Designing a minibinder for a bacterial nucleotidyl transferase domain

The surface this binder covers centres on a helix with exposed aromatic and aliphatic side chains. Around it lie several acidic residues, a strand with backbone available for hydrogen bonding, and a loop bearing an arginine and a glycine. It belongs to our target, a bacterial polymerase nucleotidyl transferase domain-containing protein.

Target sequence: MTKEDIKEILSANREVLRKYKVKSIALFGSYVRNEQREDSDIDLLVEFGEDVTLFDFVDLQDSLSEILGKKVCIVSRRGLSKYIGPYILKEAEAIGEGL

Starting binder, 83 residues: MSRVLRELRERAKKVKNPEVKKAYEAILKFPFSEEFLESPEEYRRMLELHAKAARERLEKKGPSELYEIALAVVEALLKELDQ

The predicted pose of the binder on its target:
């Protein structure tokens, strides 16, 4: 599975992203760098347009894992560490145009 | 940092049960602590939102490690905030 595959699959599943109030979603980590291994987690940076709960976090992560057939780890925009956040933002690639 | 969250972080290091570990990790990963929120009022509102959501889910669908642990933690955080 490539980063282009991930972008295509997520773009085709926008209704799931809307269900969980996702304003924007981007790929980062090994998949965006084309350094992924077979057991690599898919790392997604998510910005929510409204207040969400940790329960929404878990449900979104589980739903995206099912859709992609691989373990998904999400990080929220608000939850970015000031130490590693800039590196994530620099490499992140947006998925789809406006959700 | 909150005493409740420090204790939770220490407990998470020792957890072996997968469901409990998933719950601790989800709670610790979610950015509702003071360092991620703009005000004490927003922090309280987020805690109350979580408590309401957990109570409703537990009442409607029954037991769940995630919701039970989250509710207990959120209630402890609310109690700490009221001091």
């Amino acid at each position: 599975m490539t980063k282009e595959d991930i972008k295509e699959i997520l773009s085709a599943n926008r209704e799931v992203l809307r269900k969980y109030k996702v304003k924007s979603i981007a790929l980062f980590g090994s998949y965006v760098r084309n350094e992924q291994r077979e057991d690599s987690d898919i790392d997604l940076l998510v910005e929510f347009g409204e207040d969400v709960t940790l329960f929404d976090f878990v449900d979104l992560q589980d739903s995206l894992s099912e859709i992609l057939g691989k373990k998904v780890c999400i990080v929220s925009r608000r939850g970015l560490s000031k130490y590693i956040g800039p590196y994530i933002l620099k490499e992140a690639e947006a998925i789809g145009e406006g959700l | 940092m909150s005493r409740v969250l420090r204790e939770l972080r220490e407990r998470a290091k020792k957890v072996k049960n997968p469901e409990v570990k998933k719950a601790y990790e989800a709670i610790l990963k979610f950015p509702f602590s003071e360092e991620f929120l703009e005000s004490p009022e927003e922090y309280r509102r987020m805690l109350e939102l979580h408590a309401k959501a957990a109570r409703e889910r537990l009442e409607k669908k029954g037991p769940s490690e995630l919701y039970e642990i989250a509710l207990a933690v959120v209630e402890a955080l609310l109690k700490e905030l009221d001091q």

None of these binders has been made or assayed, so all structures and outcomes are predictions. Each candidate applies its swaps to the running best, initially the starting binder. Target residues are called out as such, and all others belong to the binder.

1. Q: Take F30P + L37M, both in the loop after binder helix 2. Phe30 nestles among target Val52, Thr53, Leu54 and Phe57, and Leu37 leans on target Arg78. Is binding predicted to be weaker or stronger? A: Much weaker, most likely, so neither swap stays. Pro30 only grazes target Gly79, Met37 hardly reaches target Arg78, and Lys29 loses its hydrogen bonds to the target. Ile27 and Phe32 pick up contacts, suggesting that the interface rearranges around the missing ring without making up for it.

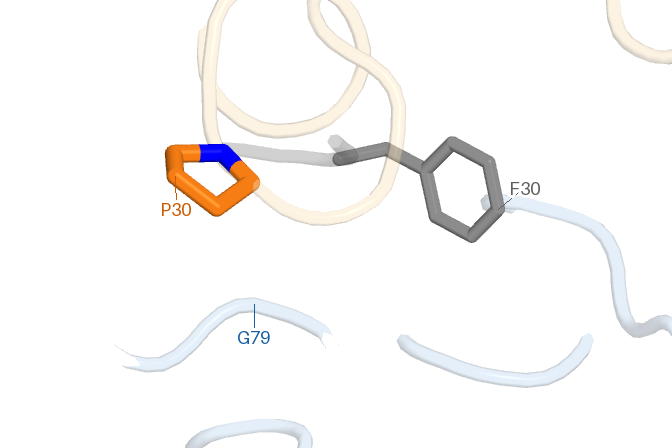
F30P near target Gly79, with the old binder laid onto the new pose; close-ups show old side chains in gray, new ones in orange and target residues in blue. The close-ups each come from a single predicted structure, whose polar contacts are dashed; the text counts only contacts that most of the models share.

2. Q: Consider H50N + A76G. His50, in helix 3, touches target Thr53 and Leu54 and hydrogen-bonds to the latter's backbone, while Ala76, in helix 4, has no regular partner. Would this hurt the binder's grip? A: No, predicted binding holds about steady, and the running best is unchanged. Asn50 keeps the hydrogen bond and the contact with target Thr53, though Lys29 loses its bond to the backbone of target Ile74. An amide can apparently do the histidine's polar job.

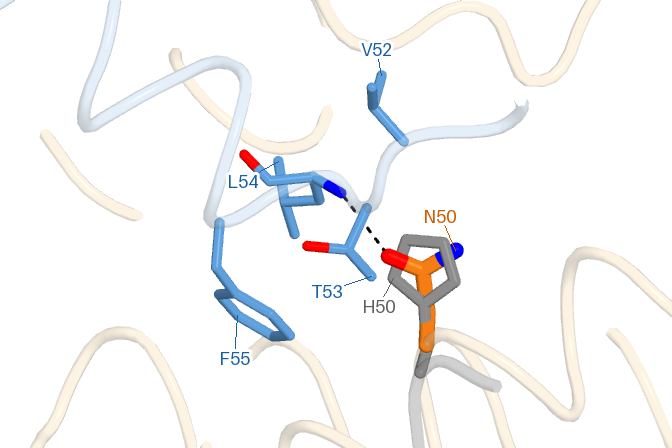
H50N beside target Val52, Thr53, Leu54 and Phe55.

3. Q: Phe36, in the loop, rests on target Arg78 and Gly79, and Leu66, in helix 4, covers target Phe55 and Val58. Verdict on F36Y + L66D? A: Predicted to be highly detrimental, so it is dropped. No reliable bound arrangement emerges. Pressing a charged aspartate against hydrophobic side chains is a plausible cause, though the swaps cannot be separated.

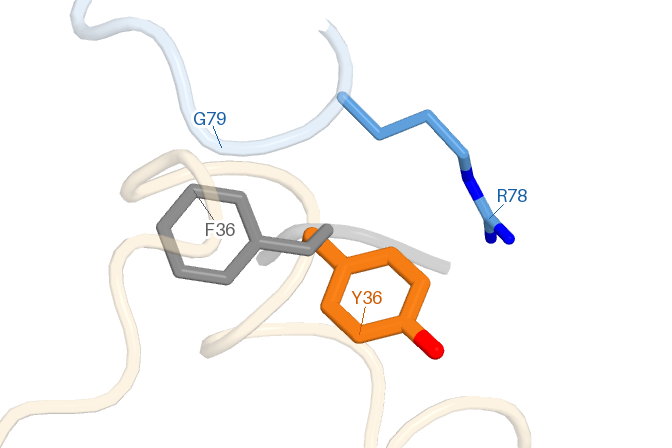
F36Y beside target Arg78 and Gly79.

4. Q: H50L + Y67L replaces the histidine bonded to target Leu54 and a helix 4 tyrosine lying against target Phe55. Would it be worth keeping? A: No, computed binding declines sharply, and the binder's placement becomes uncertain. Leucine's side chain offers neither a hydrogen bond nor an aromatic ring, and either loss could matter.

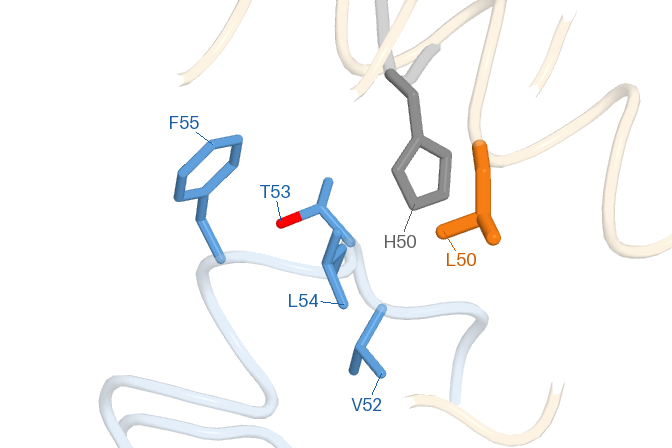
H50L with target Val52, Thr53, Leu54 and Phe55.

5. Q: H50E + A70S changes the same histidine and Ala70, whose methyl meets target Phe55 from helix 4. Weaker binding, or stronger? A: Far weaker by prediction, with no trustworthy docking, so we set it aside. Glutamate normally cannot donate a hydrogen bond and brings negative charge toward an acidic surface, while serine may suit the phenyl ring poorly.

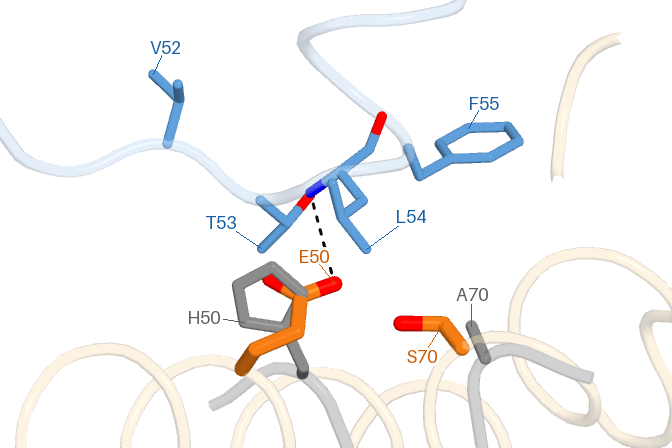
H50E + A70S with target Val52, Thr53, Leu54 and Phe55.

6. Q: F30Q + A54L alters the ring seated by target Leu54 and Phe57, and a helix 3 alanine touching target Phe55. Would the grip suffer? A: Yes, it is expected to weaken greatly, and the swaps are discarded. The new contacts are unresolved, but glutamine probably covers the hydrophobic patch poorly, and leucine may crowd target Phe55.

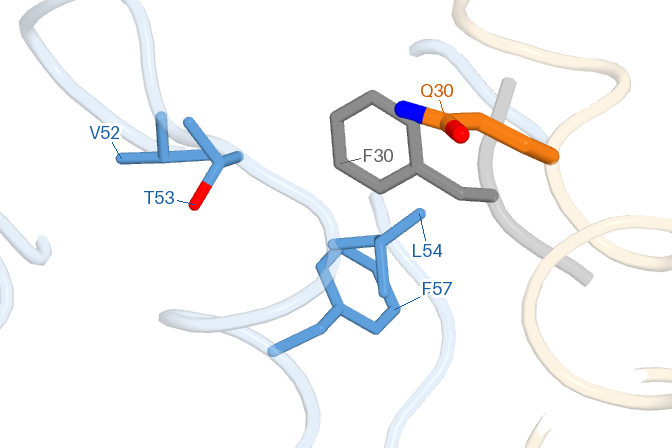
F30Q, laid onto the earlier design's pose, with target Val52, Thr53, Leu54 and Phe57.

7. Q: Lys29, in helix 2, lies along target Phe57, as Phe30 does, and hydrogen-bonds to target Gln61 and the backbone of target Ile74. Verdict on K29W + F30M? A: Severely detrimental as modelled, and not adopted. The binder finds no convincing position. Tryptophan is unlikely to reproduce lysine's polar reach, and methionine, though hydrophobic, lacks a flat face.

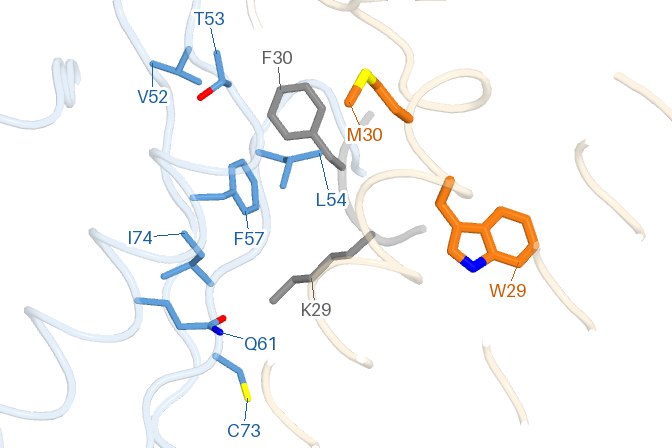
K29W + F30M, laid onto the earlier design's pose, with target residues including Leu54, Phe57, Gln61 and Ile74.

8. Q: Ile27, in helix 2, just brushes target Leu54, while Phe36 lies over target Arg78 and Gly79. Would I27F + F36R earn a place? A: No, predicted binding falls steeply, leaving no dependable complex to inspect. Arg36 might repel target Arg78, or the bulkier Phe27 might disturb helix 2.

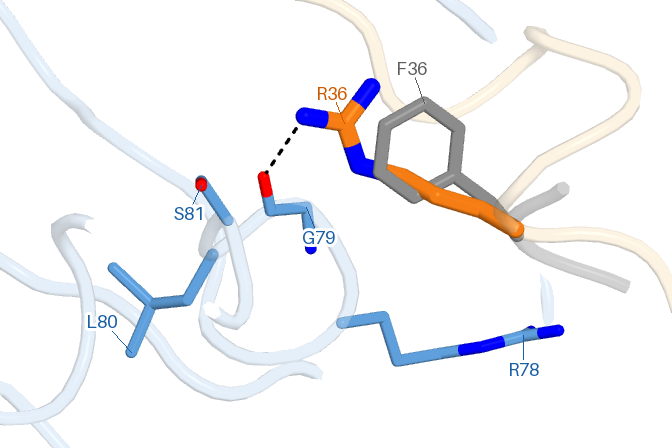
F36R with target Arg78, Gly79, Leu80 and Ser81.

9. Q: F30Q + P31M changes the ring beside target Phe57 and the adjoining proline, which touches target Gly79. Would it bind more weakly or more strongly? A: Much more weakly, the prediction says, so the running best stands. No clear binding mode appears. Losing the ring is again a suspect, and removing proline may also loosen the loop.

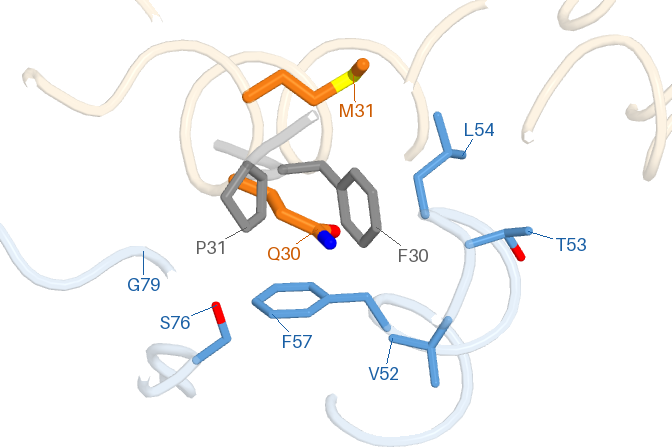
F30Q + P31M with target Val52, Thr53, Leu54, Phe57, Ser76 and Gly79.

10. Q: Phe36 meets target Arg78 and Gly79, and Ala70 meets target Phe55. Would F36Q + A70Y loosen the binder's hold? A: Yes, drastically in the computed result, and it is rejected. The bound geometry is uncertain, but tyrosine may be too large for a space that holds a methyl group. Glutamine's share is unknown.

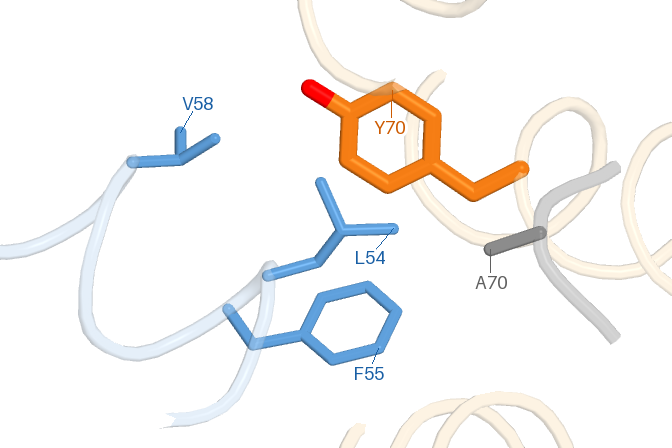
A70Y with target Leu54, Phe55 and Val58.

11. Q: F36Y + A54R adds a hydroxyl to the ring on target Arg78 and replaces the helix 3 alanine against target Phe55. The verdict? A: Strongly detrimental by prediction, with no credible placement, so both swaps go. A long, charged arginine may fit badly at position 54, although Tyr36, present in candidate 3 as well, cannot be cleared.

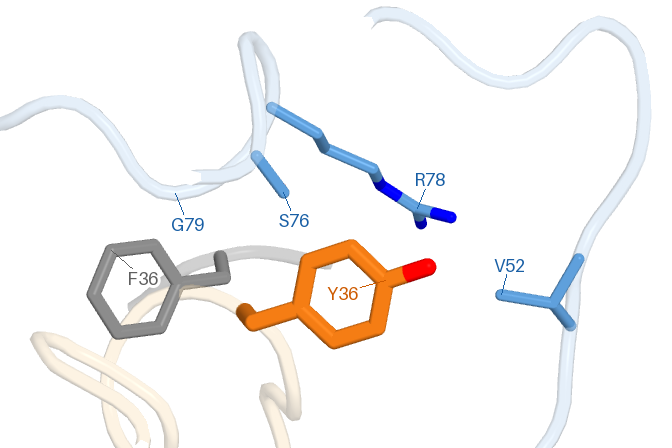
F36Y with target Val52, Ser76, Arg78 and Gly79.

12. Q: Lys22, in helix 2, forms a salt bridge with target Asp62, and Phe30 fills the patch beside target Phe57. Is K22L + F30A worth adopting? A: No, modelled binding drops heavily, and the binder has no well-defined seat. Leucine cannot form the bridge, and alanine probably leaves a hollow where the ring sits.

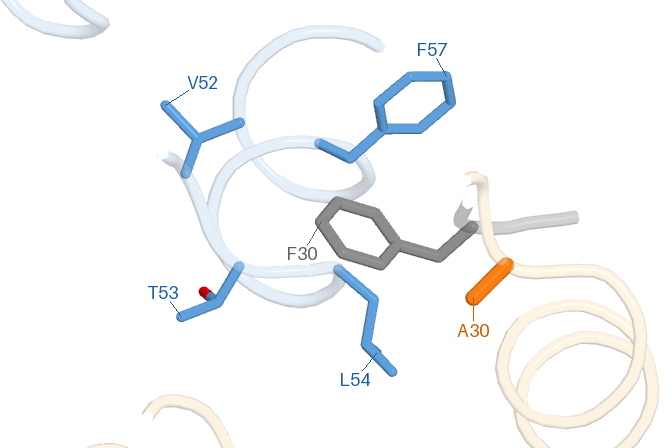
F30A with target Val52, Thr53, Leu54 and Phe57.

13. Q: Met46, in helix 3, skims target Asp51 and Val52, while Ala70 abuts target Phe55. Would M46Q + A70G weaken binding or strengthen it? A: Probably neither; the prediction is roughly equal, and the running best remains. Gln46 hydrogen-bonds to target Asp51 and Ile27 settles on target Leu54, but Gly70 scarcely reaches target Phe55 and Ala53 loses that ring. The gains and losses may cancel.

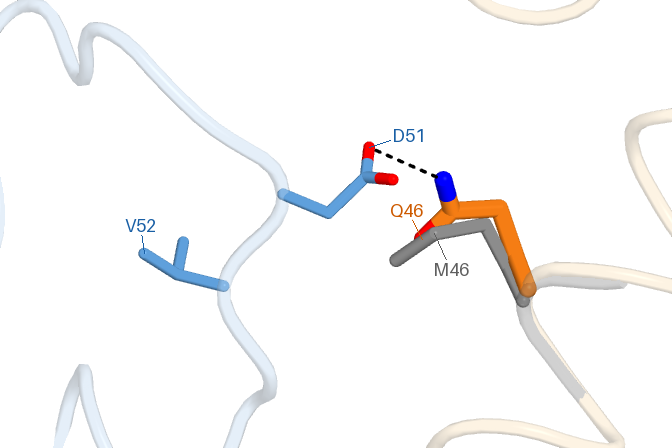
M46Q beside target Asp51 and Val52.

14. Q: F36D + L37Y changes both loop residues resting on target Arg78, with Phe36 also touching target Gly79. Would it hurt the grip? A: No, predicted binding improves, and this becomes the running best. Asp36 makes a backbone hydrogen bond with target Arg78 and still touches target Gly79, while Tyr37 lies against that arginine. In helix 3, Arg57 now meets target Phe55 and forms salt bridges with target Asp56 and Asp59, though Arg45 loses its bridge to target Asp51 and Pro31 leaves target Gly79. An acid and an aromatic ring plausibly suit arginine's flat, positive end, but neither swap can be credited alone.

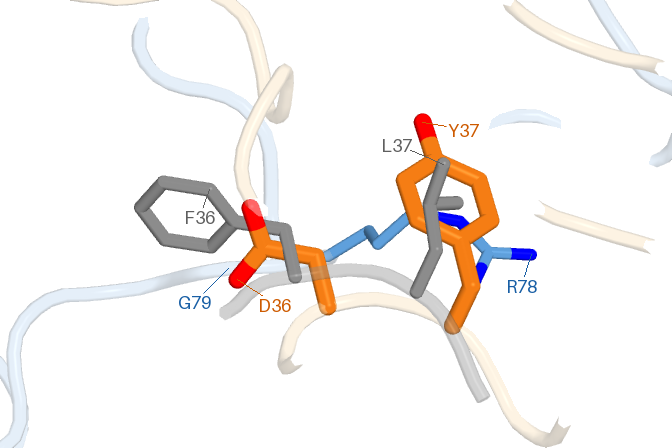
F36D + L37Y beside target Arg78 and Gly79.

15. Q: Arg11, in helix 1, has no lasting target contact, and Phe32, in the loop, touches target Leu54. Verdict on R11F + F32Y? A: Predicted to be very detrimental, so it is left behind. Phe11 stays off the interface and Tyr32 keeps the same partner, yet Arg57 loses its salt bridges and its contact with target Phe55. The local contacts do not explain why.

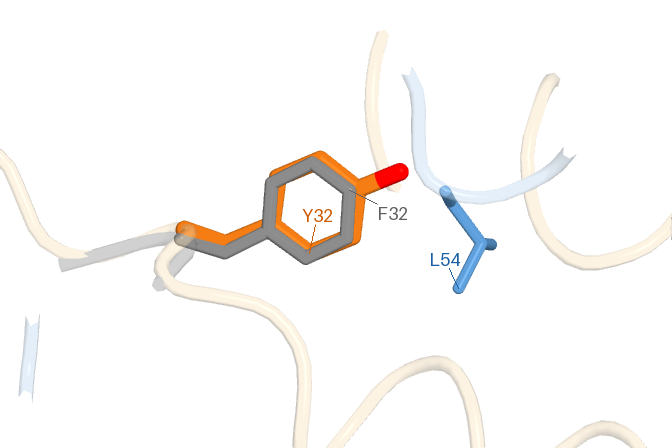
F32Y beside target Leu54.

16. Q: Ile27 grazes target Leu54, and Lys29 engages target Phe57, Gln61 and Ile74. Would I27Y + K29N be worth keeping? A: No, expected binding declines greatly. Tyr27 rests on target Leu54, while Asn29 touches target Phe57 and Val75 and bonds to the backbone of target Ile74 and Ser76. Glu25 even gains a salt bridge to target Lys71. However, the bond to target Gln61 disappears, and Leu66 leaves target Leu54. Those losses may matter, but the contacts give no clear explanation.

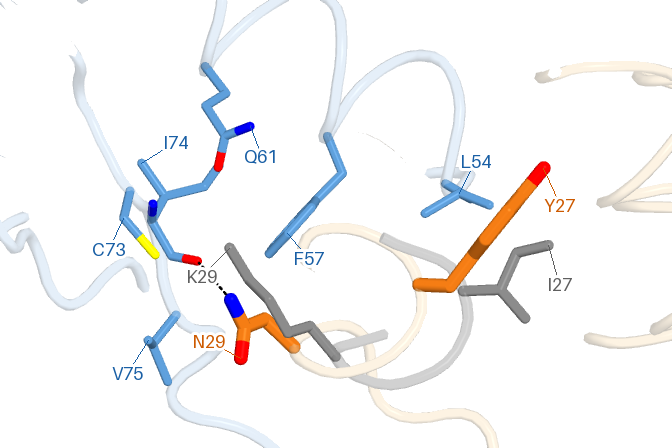
I27Y + K29N with target Leu54, Phe57, Gln61, Cys73, Ile74 and Val75.

17. Q: In the running best, Lys22 no longer has a steady partner, and His50 still touches target Thr53 and bonds to target Leu54. Would K22R + H50N make binding weaker or stronger? A: Stronger, by prediction, and both swaps are kept. Arg22 makes no stable contact, and Asn50 preserves the backbone bond and the contact with target Thr53. Arg45 regains its bridge to target Asp51, Leu49 reaches that aspartate too, and Asp36 closes on target Arg78, although Arg57 releases target Asp56. The smaller asparagine may let helix 3 seat better, but H50N gives no gain in candidate 2, so the credit stays with the pair in this setting.

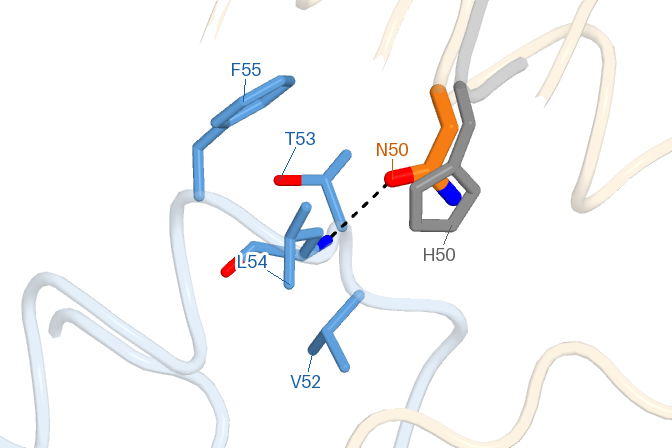
H50N with target Val52, Thr53, Leu54 and Phe55.

The overall best carries K22R + F36D + L37Y + H50N. It is predicted to bind far better than the start, with a confidently modelled interface.

Final sequence: MSRVLRELRERAKKVKNPEVKRAYEAILKFPFSEEDYESPEEYRRMLELNAKAARERLEKKGPSELYEIALAVVEALLKELDQ

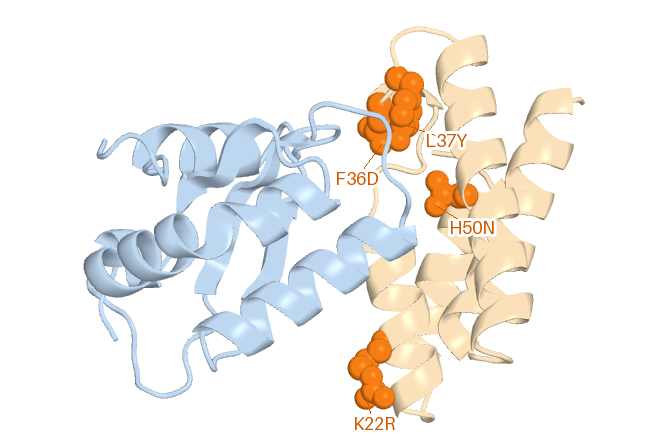
The whole final complex, with the target pale blue, the binder pale orange and side chains that differ from the start as orange spheres.

What, then, does this target want? The predictions favor hydrophobic cover for its exposed helix: Phe30 against target Val52, Thr53, Leu54 and Phe57, and small Ala53, Ala54 and Ala70 joining Leu66 and Tyr67 around target Phe55. They favor histidine or asparagine at position 50 to bond with the backbone of target Leu54, and lysine at 29 to reach target Gln61 and Ile74. At the rim, they favor Asp36 with Tyr37 against target Arg78, while Arg45 and Arg57 pair with target Asp51 and Asp59.

The predictions argue against replacing Phe30 or Lys29, adding bulk at 54 or 70, putting an acid at 66, or using leucine or glutamate at 50. Because every swap is judged alongside another, each of these lessons remains an inference.